Mutating a minibinder against cytidine deaminase

The target is cytidine deaminase from the Terrabacteria group, possibly a single domain of it.

Target sequence: MKEKLTSLIKNSYAPYSNVHFACIVETKSGNFYSGVNVENASYGATICAERNAINSAICAGEREFSALYLMTDLDSIAYPCNLCKQTMLEFFDDKVLFNIMNTKGDMEVLSFKEVMTKIFSKGDLM

Starting binder sequence: FFKEIKRLVRKLIKENENDKLLYRMLIDYDEAIEAVYKSMIYYKKRKDKEKYNLYRDFYIQLVKEVLEIAKELQ

Modelled complex:
């Protein structure tokens, strides 16, 4: 997973924040789908790596997920934003495992319930 | 309550435009609160109790988080 995410993150389009994300979701059928963040000058039009990966799985006809792998190039771990969390509420059950990491070797494994309690931390970015 | 929380978030955005990361975080809250509220109302109308409860709980969590952020920024 780490090697695939390291390759994917290079395709991230983040000219406004310069913060890059790559995501891979695993479906219950055993397939994998990828996404990177695609920023817009209007932050509301930005699409997160998580949503791109989930949408790719949905586009392929998938509906059920087992794991999510998220990588950032920040010095700390960055948790999913609130728009991605609400997307996850549409499709994820509480058995989905989150592997959240950076390019610096930091990693956390969290349940969906735990991720829902995490704020995209301003302290990690400050 | 929804209108009041939206006004608070919009006020915080305007007051913190120069802090790039905080600004981005507040925009995320502004958009998520509105979208989650709409989803909550949608599932209430459809009498989908399970989905209504999921979005209601997330809405309440988002409101609490915004109130805490506002307190820290005073």
């Amino acid at each position: 997973m780490k090697e695939k995410l390291t390759s994917l993150i290079k395709n991230s389009y983040a000219p406004y924040s310069n913060v890059h994300f790559a995501c891979i979701v695993e479906t219950k059928s055993g397939n994998f789908y990828s996404g990177v963040n695609v920023e817009n000058a209007s932050y509301g039009a930005t699409i997160c790596a998580e949503r791109n990966a989930i949408n790719s799985a949905i586009c392929a006809g998938e509906r059920e997920f087992s794991a999510l792998y998220l990588m950032t190039d920040l010095d700390s771990i960055a948790y999913p934003c609130n728009l991605c969390k609400q997307t996850m509420l549409e499709f994820f059950d509480d058995k989905v495992l989150f592997n959240i990491m950076n390019t610096k070797g930091d990693m956390e494994v969290l349940s969906f319930k735990e991720v829902m309690t995490k704020i995209f931390s301003k302290g990690d970015l400050m | 309550f929804f209108k009041e929380i939206k006004r608070l978030v919009r006020k915080l955005i305007k007051e913190n435009e120069n802090d790039k990361l905080l600004y981005r975080m507040l925009i995320d809250y502004d958009e998520a609160i509105e979208a989650v509220y709409k989803s909550m109302i949608y599932y209430k109308k459809r009498k989908d109790k399970e989905k209504y409860n999921l979005y209601r709980d997330f809405y309440i969590q988002l409101v609490k988080e915004v109130l805490e952020i506002a307190k820290e920024l005073q």

Every structure and every effect on binding described here is computed, not measured.

1. Problem: With A32R and F58Y in the starting binder, is binding tightened or loosened? Solution: Loosened, by prediction, so the starting design remains the template, the best so far. Binder Ala32 in helix 2 sits against target Asn82 and Leu83, while binder Phe58 in helix 3 covers target Asn82, Lys85, Gln86, Leu89 and Met116. The variant cannot be placed reliably. Arginine's bulk or a buried hydroxyl could be responsible.

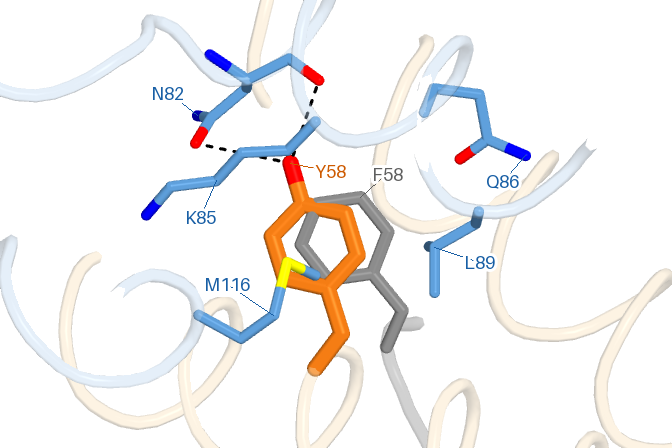
F58Y is shown with the old side chain gray, the new one orange, and target Asn82, Lys85, Gln86, Leu89 and Met116 blue. Dashes in these pictures mark polar contacts in a single prediction; a bond that most other predictions lack is treated as absent in the text.

2. Problem: Is the Y55R variant worse at binding than the template? Solution: No, it is predicted to be about equivalent, and the template stays. Binder Tyr55 in helix 3 lies against target Leu89 and Glu90, hydrogen bonding to Glu90 and the Gln86 backbone. Arginine still touches Leu89 and bonds to its backbone instead. Contacts gained and lost elsewhere may balance out.

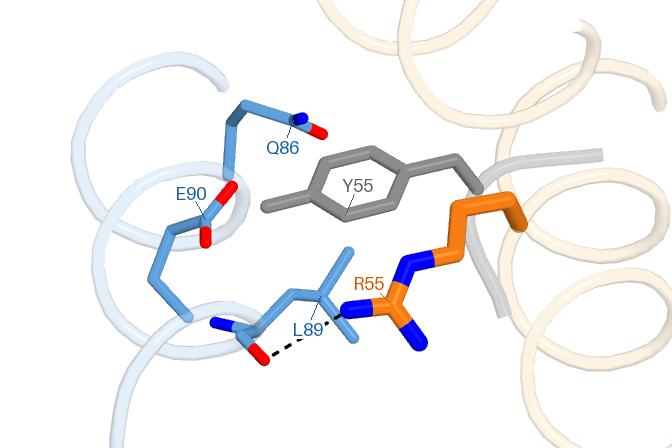
Y55R is shown with target Gln86, Leu89 and Glu90.

3. Problem: Do D28T and Y29L damage the interface? Solution: Yes, modelled binding suffers. In helix 2, binder Asp28 hydrogen bonds to the target's Asn82 side chain and the backbone of Asn82 and Leu83, while binder Tyr29 only grazes the target. The variant has no dependable placement. Losing the carboxylate is a plausible cause, though neither mutation is tested alone.

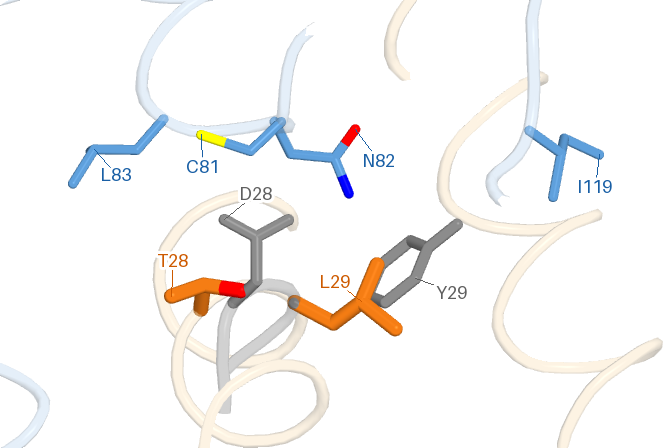
D28T and Y29L are shown with target Cys81, Asn82, Leu83 and Ile119.

4. Problem: Is binding preserved with Y29P and V36Q? Solution: No, it is predicted to be reduced. Proline at binder position 29 may distort helix 2, and glutamine puts a longer, polar group where binder Val36 meets target Gln86. Either could matter, since the variant's position on the target is uncertain.

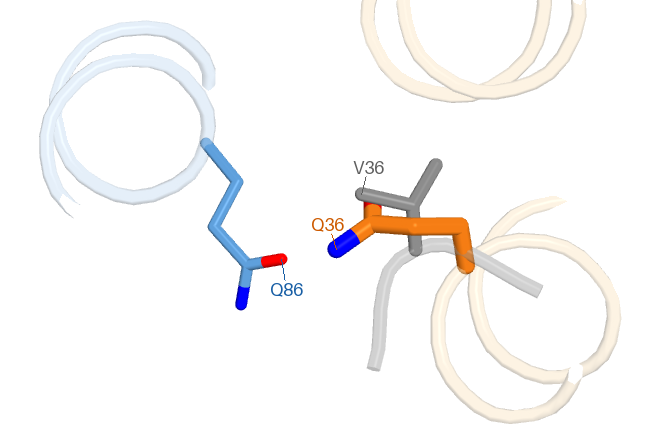
V36Q is overlaid on the template's pose beside target Gln86.

5. Problem: With A32H, is binding tightened or loosened? Solution: Loosened, by the look of the model. Binder Ala32 fits its methyl group against target Asn82 and Leu83, and with histidine no convincing complex emerges. This single mutation suggests there is little room for a ring.

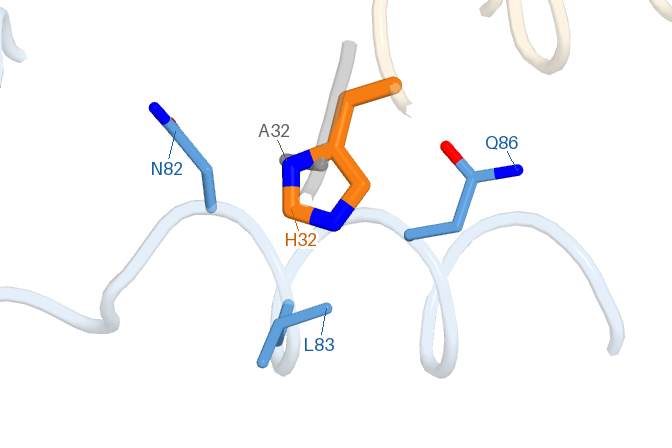
A32H is shown with target Asn82, Leu83 and Gln86.

6. Problem: Is the Y55F variant worse at binding than the template? Solution: No, it is predicted to be far better and becomes the template. Without its hydroxyl, binder residue 55 loses the hydrogen bonds to target Gln86 and Glu90, but its ring still rests on Leu89 and Glu90. Binder Arg24 and Ala35 also settle against target Ser17 and Gln86, respectively. Perhaps those bonds do not repay the cost of stripping water from the hydroxyl.

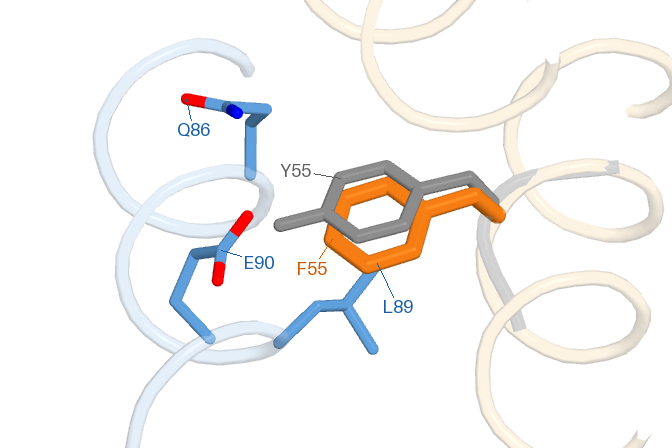
Y55F is shown with target Gln86, Leu89 and Glu90.

7. Problem: Do R24F and F55Y damage the interface? Solution: Yes, binding is expected to suffer. Binder Arg24 in helix 2 hydrogen bonds to target Ser17 and forms a salt bridge with Glu39. Phenylalanine loses both, lying against target Tyr43 and Thr46. F55Y undoes the previous improvement, so the decline cannot be pinned on R24F.

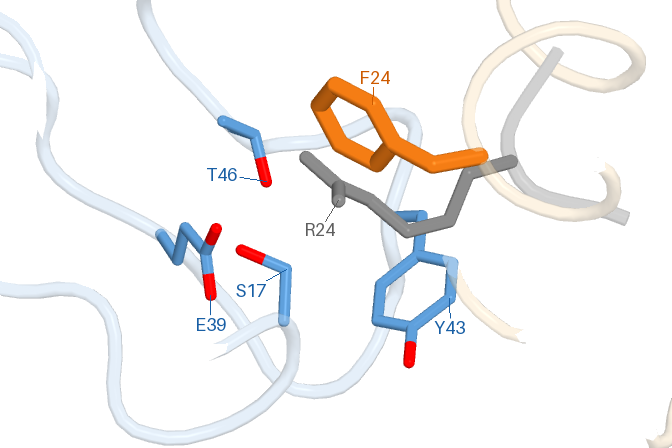
R24F is shown with target Ser17, Glu39, Tyr43 and Thr46.

8. Problem: Is binding preserved with M25F and F55K? Solution: No, computed binding is reduced. Binder position 25 in helix 2 touches target Phe120 with either side chain. Binder Lys55 keeps contact with target Leu89 and adds a salt bridge to Glu90, but helix 2 loses some packing. This fits a preference for a nonpolar ring at 55, although M25F may contribute.

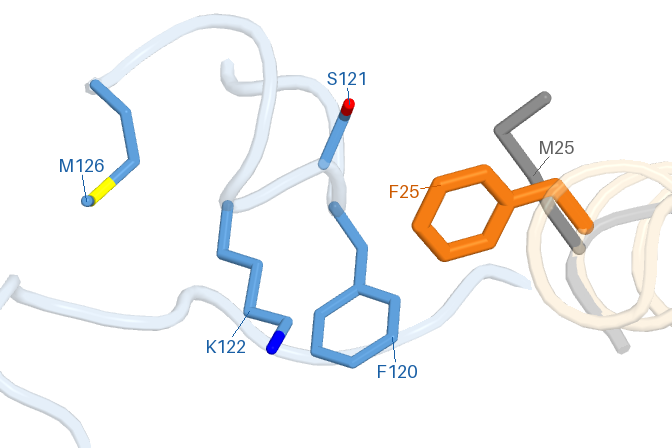
M25F is shown with target Phe120, Ser121, Lys122 and Met126.

9. Problem: With D28W, is binding tightened or loosened? Solution: Greatly loosened, by prediction. Binder Asp28 nestles against target Cys81 and Asn82 and bonds to the backbone of Asn82 and Leu83. Tryptophan cannot accept hydrogen bonds as a carboxylate does and is probably too large, which would explain why no reliable pose is found.

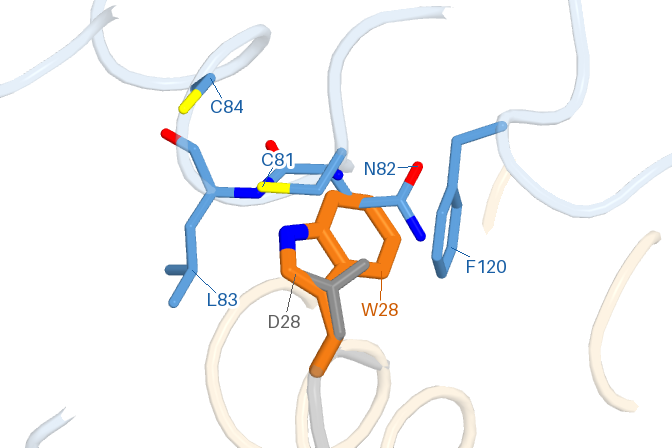
D28W is overlaid on the template's pose among target Cys81, Asn82, Leu83, Cys84 and Phe120.

10. Problem: Is the variant with V36A and E72K worse at binding than the template? Solution: No, modelled binding is far better, and both mutations join the template. Where binder Val36 met target Gln86 with its side chain, the backbones of binder Ala35 and Ala36 now hydrogen bond to it, perhaps because alanine allows a closer approach. In helix 3, binder Glu72 has no lasting contact, whereas lysine brushes target Leu125. Each mutation's share is unknown.

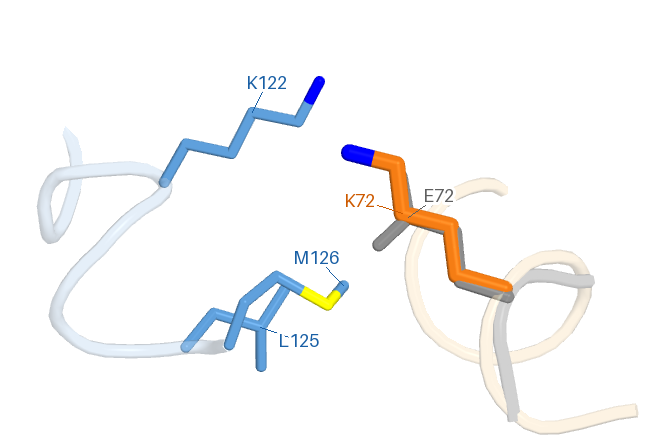
E72K is shown with target Lys122, Leu125 and Met126.

11. Problem: Does K20F damage the interface? Solution: No, predicted binding holds, and the template is unchanged. Binder Lys20 in helix 2 makes no persistent contact. Phenylalanine reaches target Tyr16 and Ser17, but binder Arg24 loses its packing against Ser17, so one contact may simply replace another.

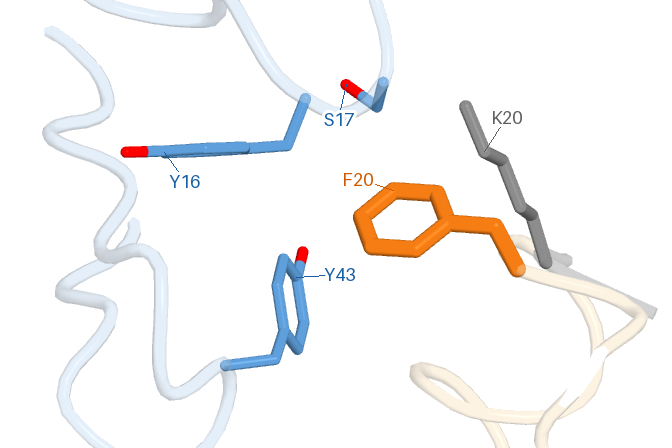
K20F is shown with target Tyr16, Ser17 and Tyr43.

12. Problem: Is binding preserved with F1Q and D30Y? Solution: Preserved and improved, by prediction, and this variant becomes the template. Neither binder position 1, in a loop, nor position 30, in helix 2, engages the target steadily before or after. The contacts do not explain the gain.

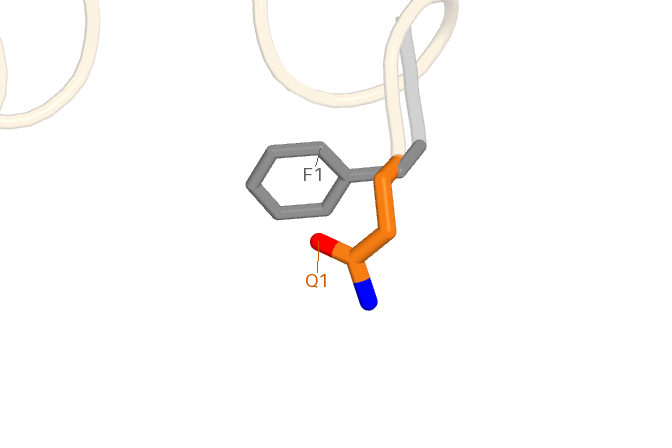
F1Q is shown with no target residue near enough to draw.

13. Problem: With Y29E and S39D, is binding tightened or loosened? Solution: Much loosened, in the model. Binder position 29 trades ring packing against target Asn82 for a hydrogen bond. Further along helix 2, binder Asp39 keeps serine's bond to target Gln86 but brings a negative charge near target Glu90, and binder Ala36 loses its bond to Gln86. Repulsion and lost packing may both contribute.

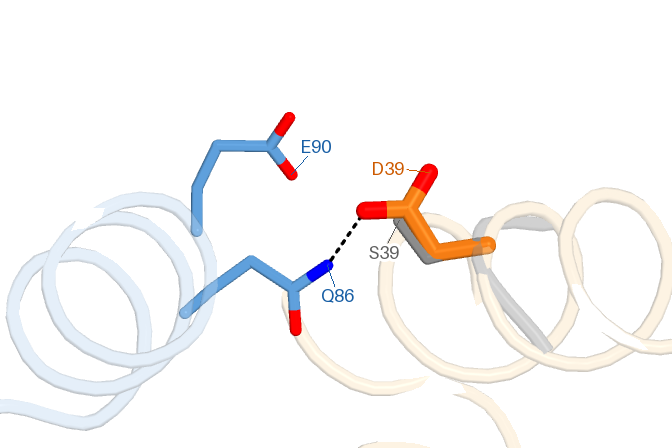
S39D is shown with target Gln86 and Glu90.

14. Problem: Is the variant with R24M and I27L worse at binding than the template? Solution: No, it is computed to be about equivalent, and the template stays. Binder Met24 lacks arginine's hydrogen bond to the target Tyr16 backbone but still lies against target Tyr16, Ser17 and Tyr43. Binder Ile27 only skims target Gly44, whereas leucine rests on both Gly44 and Tyr43. Added packing may offset the lost bond.

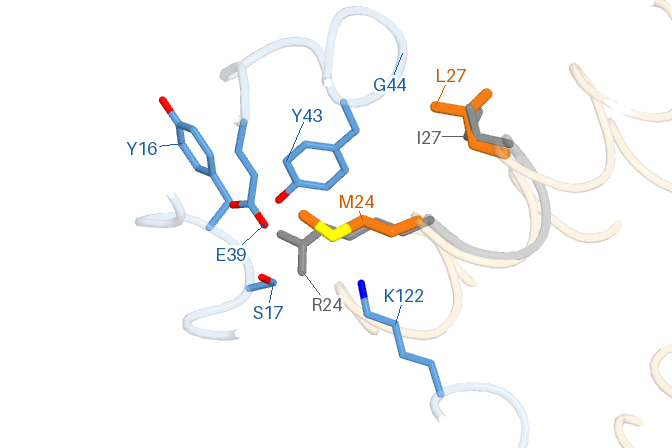
R24M and I27L are shown with target Tyr16, Ser17, Glu39, Tyr43, Gly44 and Lys122.

15. Problem: Do A32K and K51E damage the interface? Solution: Yes, binding is expected to suffer badly. Binder Ala32 sits against target Asn82, and binder Lys51 in helix 3 bonds to the backbone of target Leu89 and Glu90. The variant's placement is unresolved. Lysine probably crowds position 32, as arginine and histidine may, and glutamate cannot donate hydrogen bonds to backbone carbonyls.

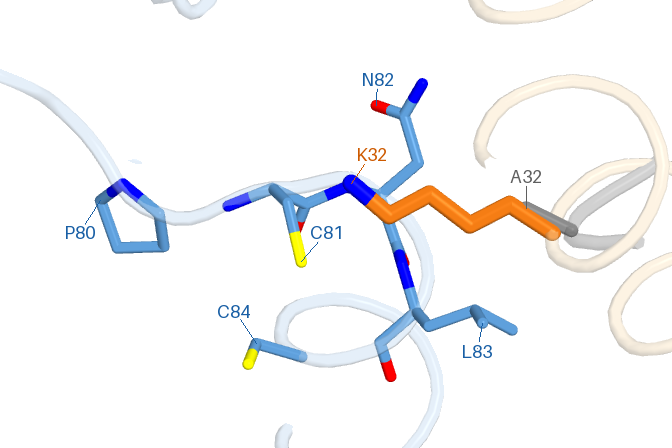
A32K is overlaid on the template's pose near target Pro80, Cys81, Asn82, Leu83 and Cys84.

16. Problem: Is binding preserved in the L22M variant? Solution: Yes, it is predicted to be essentially preserved, and the template stays. Binder position 22 in helix 2 has no sustained target contact with either residue, so exchanging similar nonpolar side chains plausibly matters little.

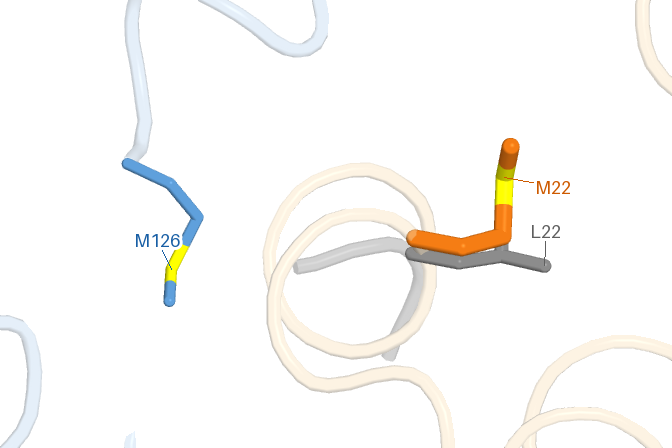
L22M is shown with target Met126.

The best design carries F1Q, D30Y, V36A, Y55F and E72K. Its interface is modelled with confidence, and it is predicted to bind far better than the start.

Final sequence: QFKEIKRLVRKLIKENENDKLLYRMLIDYYEAIEAAYKSMIYYKKRKDKEKYNLFRDFYIQLVKEVLEIAKKLQ

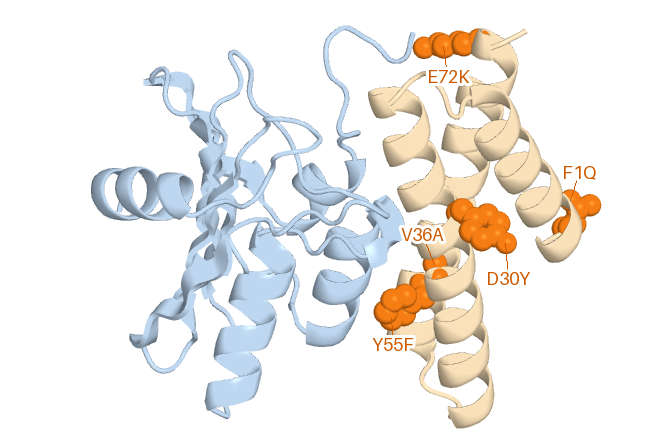
The final complex is shown with the target pale blue, the binder pale orange and the mutated side chains as orange spheres.

What does this target want from a binder? The predictions favor two helices laid along the target's stretch from Asn82 to Glu90. On binder helix 2, they favor Asp28 bonding to the target backbone and a small residue at 32. Alanine at 36, beside target Gln86, is favored at least when paired with Lys72. On helix 3, they favor phenylalanine at 55 against target Leu89, with binder Phe58 supplying broad packing and Lys51 bonding to the target backbone. Binder positions 20, 22, 24 and 27 appear more tolerant.

The predictions argue against bulk at binder positions 28 and 32 and polar groups at 55. Less certainly, since the evidence comes from paired mutations, they also disfavor proline within helix 2 and negative charge near target Glu90.